A helical minibinder against a bacterial CoA-binding domain protein

The target, a bacterial CoA-binding domain-containing protein: MHPEHFLFTGTEGGHMSQSPGQLNSGGDAACELPRGNPPEEQIRRLLGEIRSVAIVGISDKPERDSYRVAAYLQRQGYYILPVNPNVSEVLGEKAYRQLTELPEKPDAVVVFRRPDAVPEIVEQARQVGAKILWLQLGIVNNAAADKARAAGMIVVQNRCIMQDHLRLQTALPDP

The starting binder, 63 residues long: QRLSRREIRREYRRLYRRYRSKYRQLYEDGGDGDELSEEMYRMAREINEYERRLEREADDDDQ

The site was made largely of target loops. The binder's first helix laid Tyr12 and Tyr16 against target Leu33, while its Tyr19 and Arg20 hydrogen-bonded to the backbone of target Gly138. The binder's connecting loop carried Asp32, Asp34 and Glu35, each salt-bridged to target Arg64, and its second helix crossed target Leu137 and reached Glu40 and Arg167. All structures and binding outcomes described here were computed, not measured. Each mutant was made from, and compared with, the working design, meaning the best one up to that point.

The first mutant had aspartate in place of Glu35, in the binder's loop, and serine in place of Arg45, in its second helix. Predicted affinity fell. Asp35 kept the salt bridge to target Arg64, but the binder shifted, and the backbones of its residues 34, 35 and 36 lost their hydrogen bonds to target Asp65. Position 45 only grazed target Gln163 with either side chain. The loosened loop may explain the loss, though neither edit could be singled out. The starting sequence remained the working design.

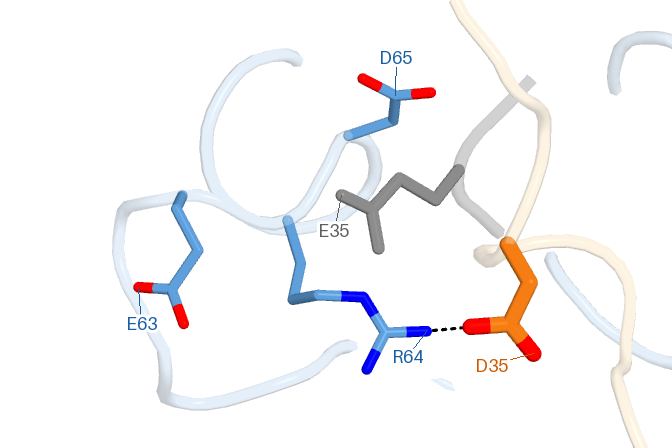
Aspartate in place of Glu35 near target Glu63, Arg64 and Asp65, with the old side chain gray, the new one orange and target residues blue. Here and below, any dashes link polar atoms that lie close in one sampled model; only those that persist from model to model count as bonds in the text.

Valine in place of Ala44, together with glutamine in place of Arg52, gave a large predicted loss. Both positions lay in the second helix, where Ala44 had rested on target Leu137 and Arg52 had lain against target Glu40 and Arg167, close to Arg159. Glutamine would have removed a positive charge from beside those arginines, but also from beside the glutamate, and branched valine may have crowded Leu137. The mutant could not be placed reliably on the target, so the cause stayed open, and both edits were dropped.

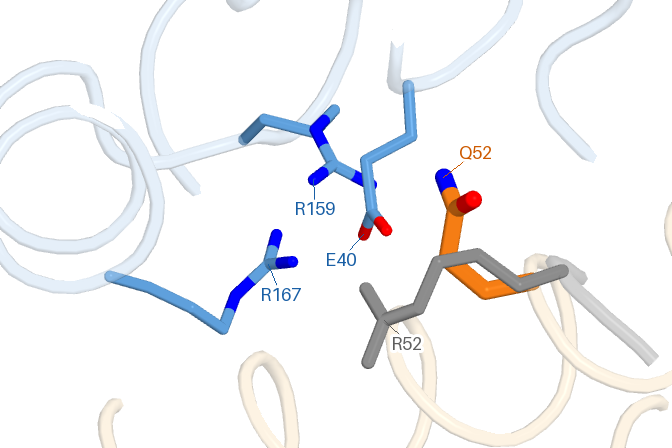
Glutamine in place of Arg52, with target Glu40, Arg159 and Arg167.

With lysine in place of Arg17 and glutamate in place of Asp34, the binder was predicted to bind far worse. No dependable model of the complex emerged, and neither edit was kept. Arg17, in the first helix, had merely brushed target Cys31. Asp34, besides pairing with target Arg64, had hydrogen-bonded to Ser66 and to the backbone of Asp65 and Ser66. An extra methylene could push the carboxylate out of such a close-fitting network, which made this edit the likelier, though unproven, cause.

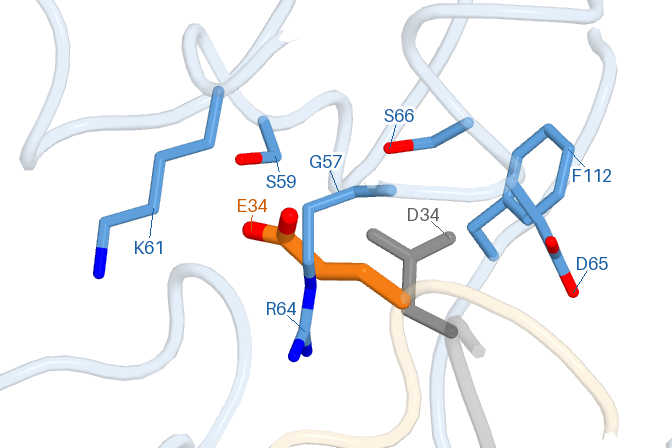
Glutamate in place of Asp34, laid onto the earlier design's pose, with target residues including Arg64, Asp65, Ser66 and Phe112.

Leucine in place of Asp32, on its own, was expected to reduce affinity sharply and was discarded. This loop residue had formed a salt bridge with target Arg64, which leucine cannot do. The mutant's position on the target was too uncertain to read new contacts from, but a hydrophobic side chain was presumably ill suited to a loop facing charged residues.

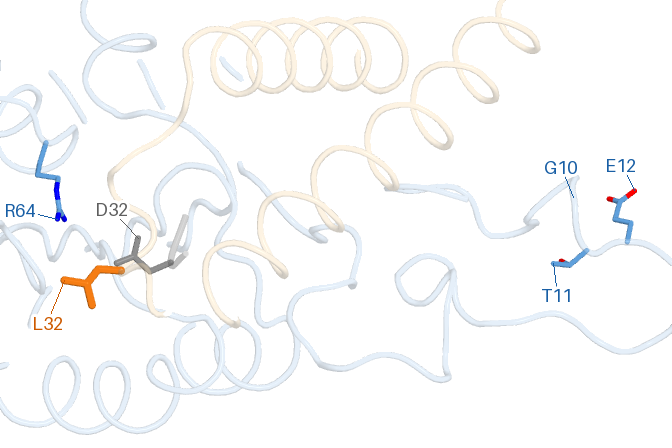
Leucine in place of Asp32, with target Gly10, Thr11, Glu12 and Arg64.

Histidine in place of Tyr41, in the second helix, made a better predicted binder. The tyrosine had hydrogen-bonded to target Asp65 and pressed against Asp65, Leu137 and Gln163. Histidine kept only the hydrogen bond. The contacts alone did not explain the gain, although a smaller polar ring may have served the carboxylate with less crowding. His41 entered the working design.

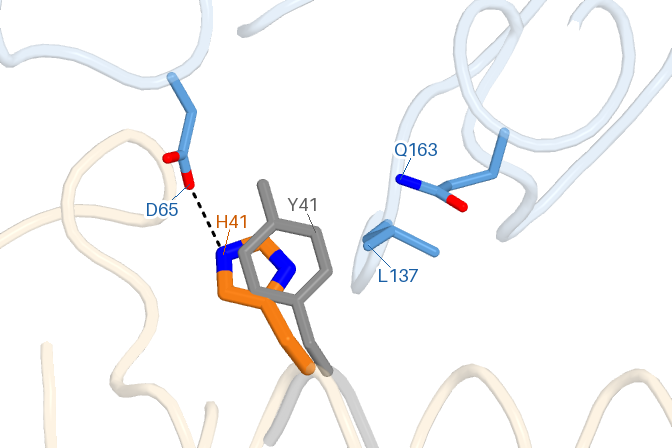
Histidine in place of Tyr41, with target Asp65, Leu137 and Gln163.

When valine was put in place of Tyr19, in the first helix, predicted affinity fell steeply. The tyrosine had lain against target Gly138 and hydrogen-bonded to its backbone. Glycine leaves the main chain exposed to a partner, and valine probably lacked both the reach and the hydroxyl to make use of it. No trustworthy bound arrangement was found, and Tyr19 stayed.

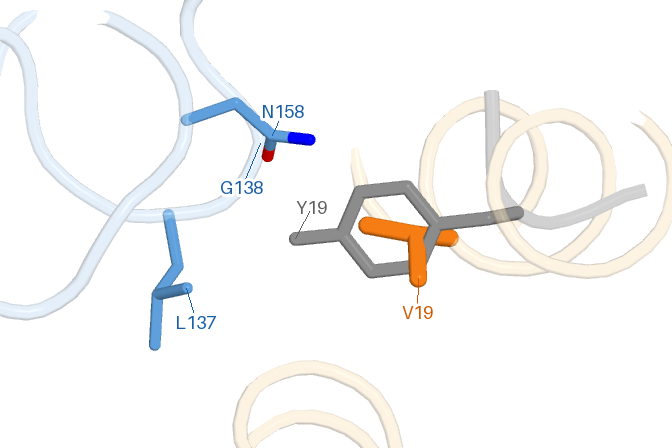
Valine in place of Tyr19, with target Leu137, Gly138 and Asn158.

The next mutant combined valine in place of Tyr23 with glutamate in place of Asp32, for a predicted gain. Val23, a turn along the helix from Tyr19, still touched target Gly138, while Glu32 gave up the salt bridge to target Arg64 and lay loosely by Arg114. The binder settled differently. Its Tyr19 now met target Asn158, and its Tyr27 met Pro115 and made a backbone hydrogen bond to Arg114, although Asp34 lost side-chain bonds to the target backbone. Credit could not be divided, and both edits were carried forward. The bridge from position 32 to Arg64 was evidently dispensable here, so the earlier leucine may have suffered more from its nonpolar character than from losing that particular partner.

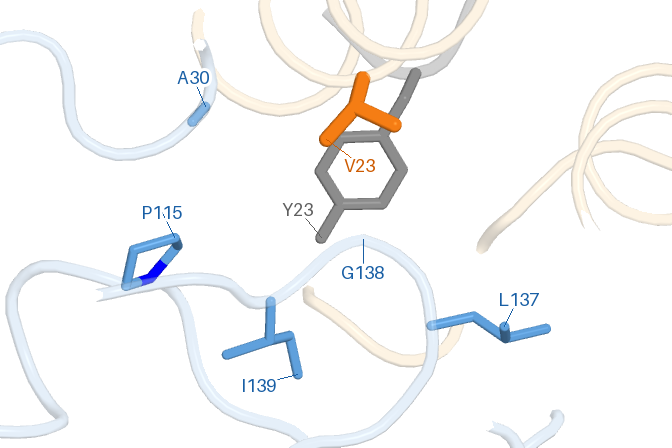
Valine in place of Tyr23, with target Ala30, Pro115, Leu137, Gly138 and Ile139.

Proline in place of Gly33, in the loop, was predicted to bind better. Glycine had made only glancing contact with target Phe112 and Leu137, whereas the proline ring nestled against Phe112, Arg113, Arg114 and Ile139. Binder Glu32 gained a salt bridge to target Arg114, and a backbone hydrogen bond to that arginine now came from Gly31 instead of Tyr27. Proline plausibly filled a partly hydrophobic recess while stiffening the loop. It joined the working design.

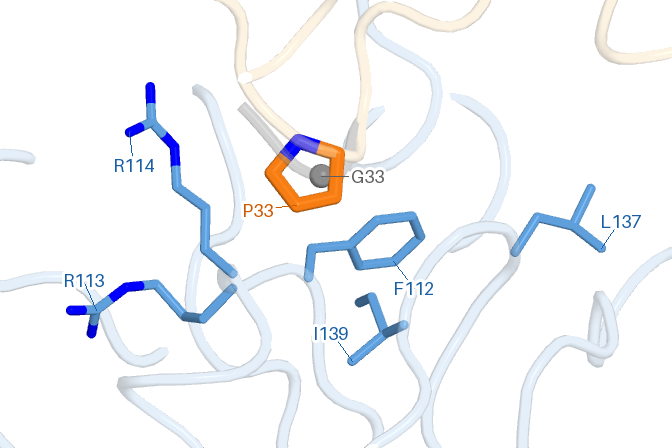
Proline in place of Gly33, with target Phe112, Arg113, Arg114, Leu137 and Ile139.

Lysine in place of Arg9, with histidine in place of Asn48, left predicted affinity about the same. Position 9, in the first helix, had no lasting contact with the target in either form. In the second helix, Asn48 had skimmed target Leu137, Asn158 and Arg159, and histidine sat more firmly against Arg159. That contact brought no evident benefit, and the pair was not adopted.

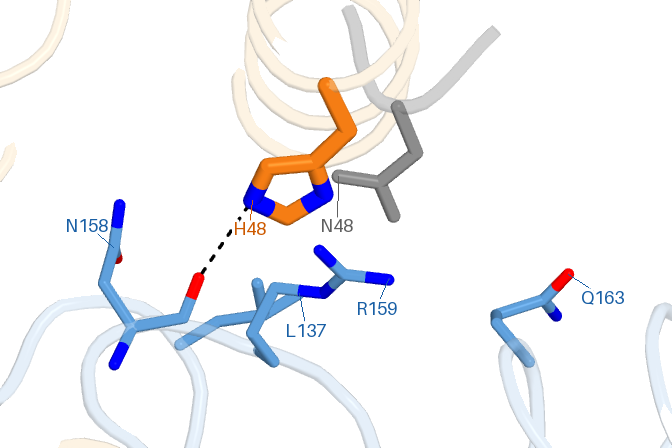
Histidine in place of Asn48, from the mutant that also carried Lys9, with target Leu137, Asn158, Arg159 and Gln163.

Histidine in place of Asn48 was then tried alone, again with no clear predicted gain or loss. It leaned on target Arg159 and hydrogen-bonded to the backbone of Asn158, and binder Tyr27 regained its bond to target Arg114. A new hydrogen bond often just replaces one to water, which may be why these additions counted for little. Asn48 was retained.

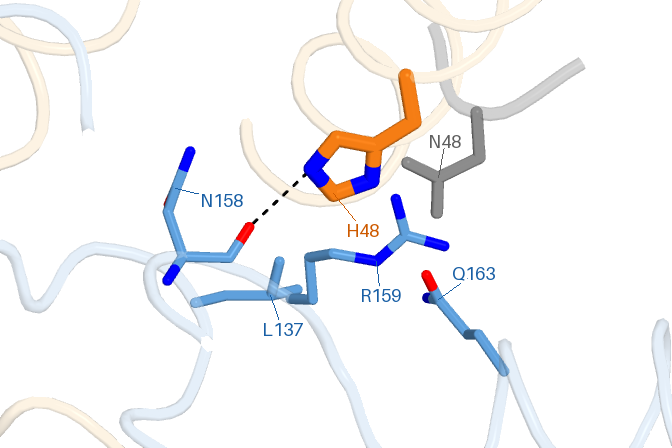
Histidine in place of Asn48 as a single edit, with target Leu137, Asn158, Arg159 and Gln163.

A mutant with methionine in place of Arg20 and glycine in place of Pro33 was predicted to bind about as well as the working design. Arg20, in the first helix, had touched target Cys31 and Val140 and hydrogen-bonded to the Gly138 backbone, while methionine scarcely reached Gly138. Glycine gave up proline's snug fit, and binder Tyr19 gained contact with target Gly138. The contacts did not account for the even result. Either methionine somehow offset the reversal, or proline's advantage depended on its surroundings. Arg20 and Pro33 stayed.

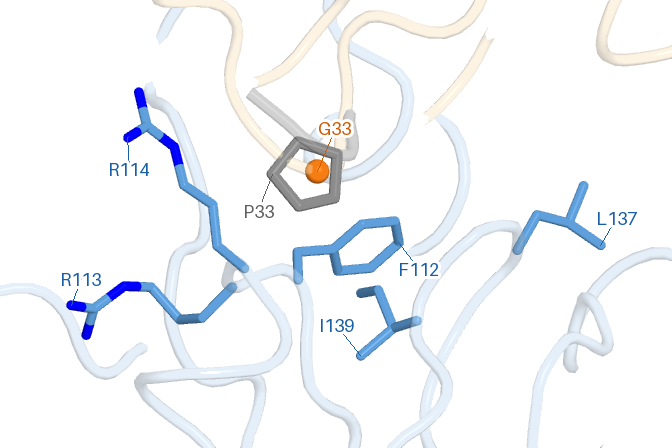
Glycine in place of Pro33, with target Phe112, Arg113, Arg114, Leu137 and Ile139.

Aspartate in place of Glu35, now by itself, made little difference to predicted affinity and was not kept. The shorter acid held the salt bridge to target Arg64 but lay less closely along it. Binder Glu32 drew nearer to target Arg114, and Asp34 traded some contacts with target Asp65 and Phe112 for other hydrogen bonds to Arg64 and Asp65. Either acid seemed to serve, so the first mutant's loss may have come from Ser45, from the combination, or from the different design in which it was made.

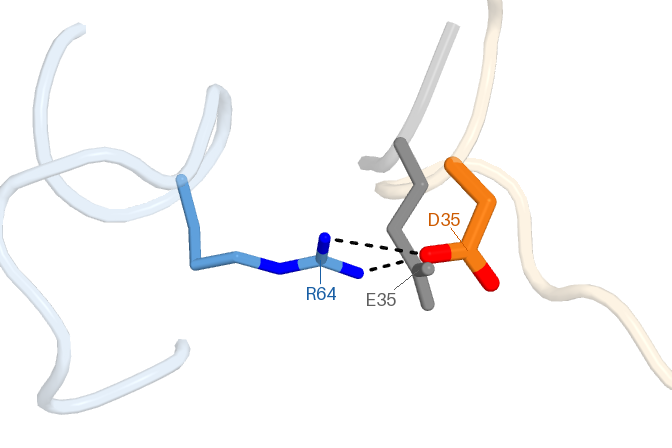
Aspartate in place of Glu35 as a single edit, with target Arg64.

Alanine in place of Lys22 was likewise predicted to be neutral. Neither side chain at this first-helix position engaged the target steadily, so there was presumably little to gain or lose. The working design kept its lysine.

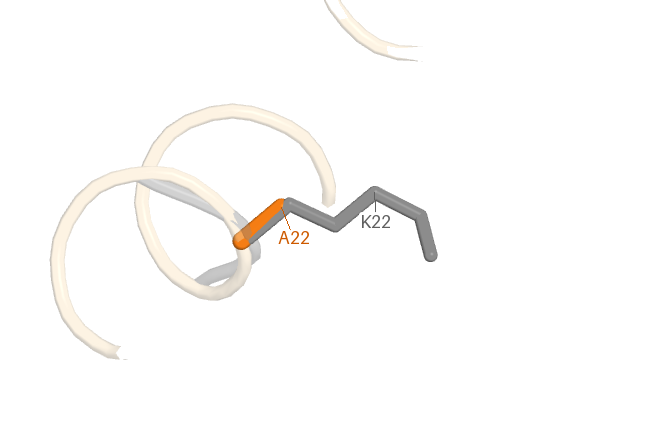
Alanine in place of Lys22, with no target residue near enough to be drawn.

Pairing methionine in place of Leu3 with aspartate in place of Glu35 gave neither a better nor a poorer predicted binder. Position 3, near the binder's amino terminus, stayed clear of the interface. Asp35 again bridged to target Arg64, and the loop rearranged just as it had with that edit alone, suggesting that methionine added nothing. Both edits were set aside.

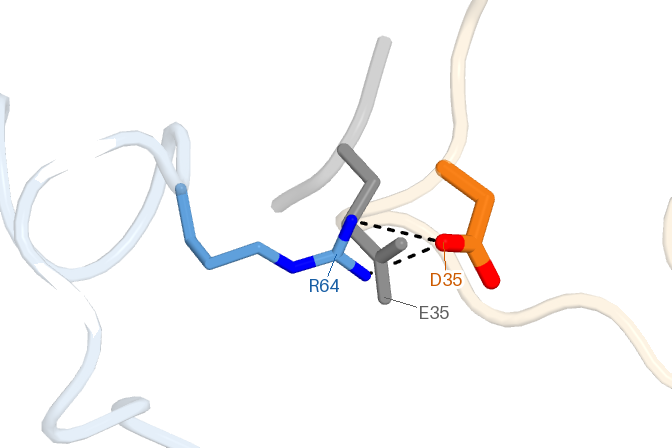
Aspartate in place of Glu35, from the mutant that also carried Met3, with target Arg64.

With aspartate in place of Arg45, predicted affinity held roughly steady. Both side chains only skirted target Gln163. Elsewhere, binder Tyr19 moved from target Asn158 toward Gly138, and Tyr27 recovered its backbone bond to Arg114. Tolerance of a full charge reversal suggested that position 45 contributed little in this design, and the edit was not taken up.

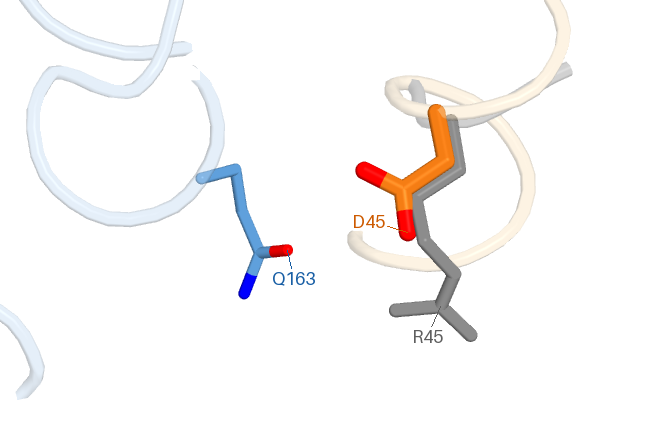
Aspartate in place of Arg45, with target Gln163.

Isoleucine in place of Ala44 was predicted to bind worse and was rejected. It rested on target Leu137 as alanine had, gaining no new partner, while binder Tyr19 slipped from target Asn158 toward Gly138. The same slip had been harmless with Asp45, so it was hardly the whole explanation. More probably there was little room for a branched side chain against Leu137, which would also fit the earlier loss with the mutant carrying Val44.

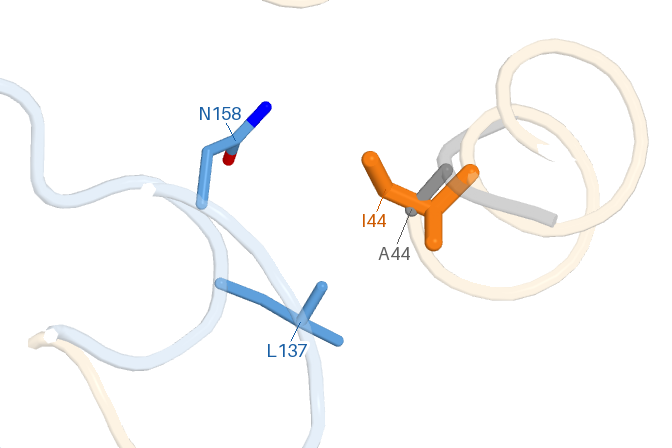
Isoleucine in place of Ala44, with target Leu137 and Asn158.

The best design overall carried valine in place of Tyr23, glutamate in place of Asp32, proline in place of Gly33 and histidine in place of Tyr41. It was predicted to bind far better than the starting design, and its interface was modelled with confidence.

The final sequence: QRLSRREIRREYRRLYRRYRSKVRQLYEDGGEPDELSEEMHRMAREINEYERRLEREADDDDQ

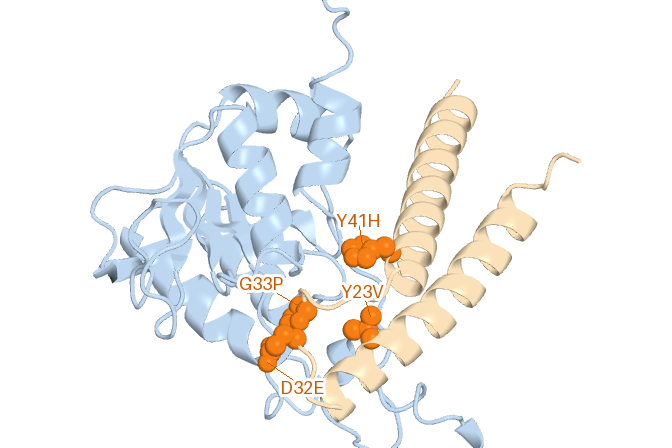
The whole final complex, with the target pale blue, the binder pale orange and the side chains that differ from the start as orange spheres.

Taken together, the predictions favored an acidic binder loop facing the target's arginines. Glu32 paired with target Arg114, either acid at position 35 paired with Arg64, and the short Asp34 tied into Arg64, Asp65 and Ser66. Proline at position 33 fitted against target Phe112 and Ile139, although one double mutant did as well without it.

On the binder's helices, the predictions favored tyrosine at 19 for the target's Gly138 backbone and Asn158, histidine at 41 for Asp65, and a small residue at 44 over Leu137. Valine sufficed at 23, at least alongside Glu32. Binder Tyr12 and Tyr16 on target Leu33, and Tyr27 on Arg114 and Pro115, also carried the modelled interface but were never varied. Binder positions 3, 9, 22 and 48 accepted the replacements tried, as did 45 with aspartate. The edits to avoid, on these predictions, were leucine at 32, valine at 19 and branched bulk at 44, with lengthening Asp34 and replacing Arg52 also suspect, though each was tested only in a pair.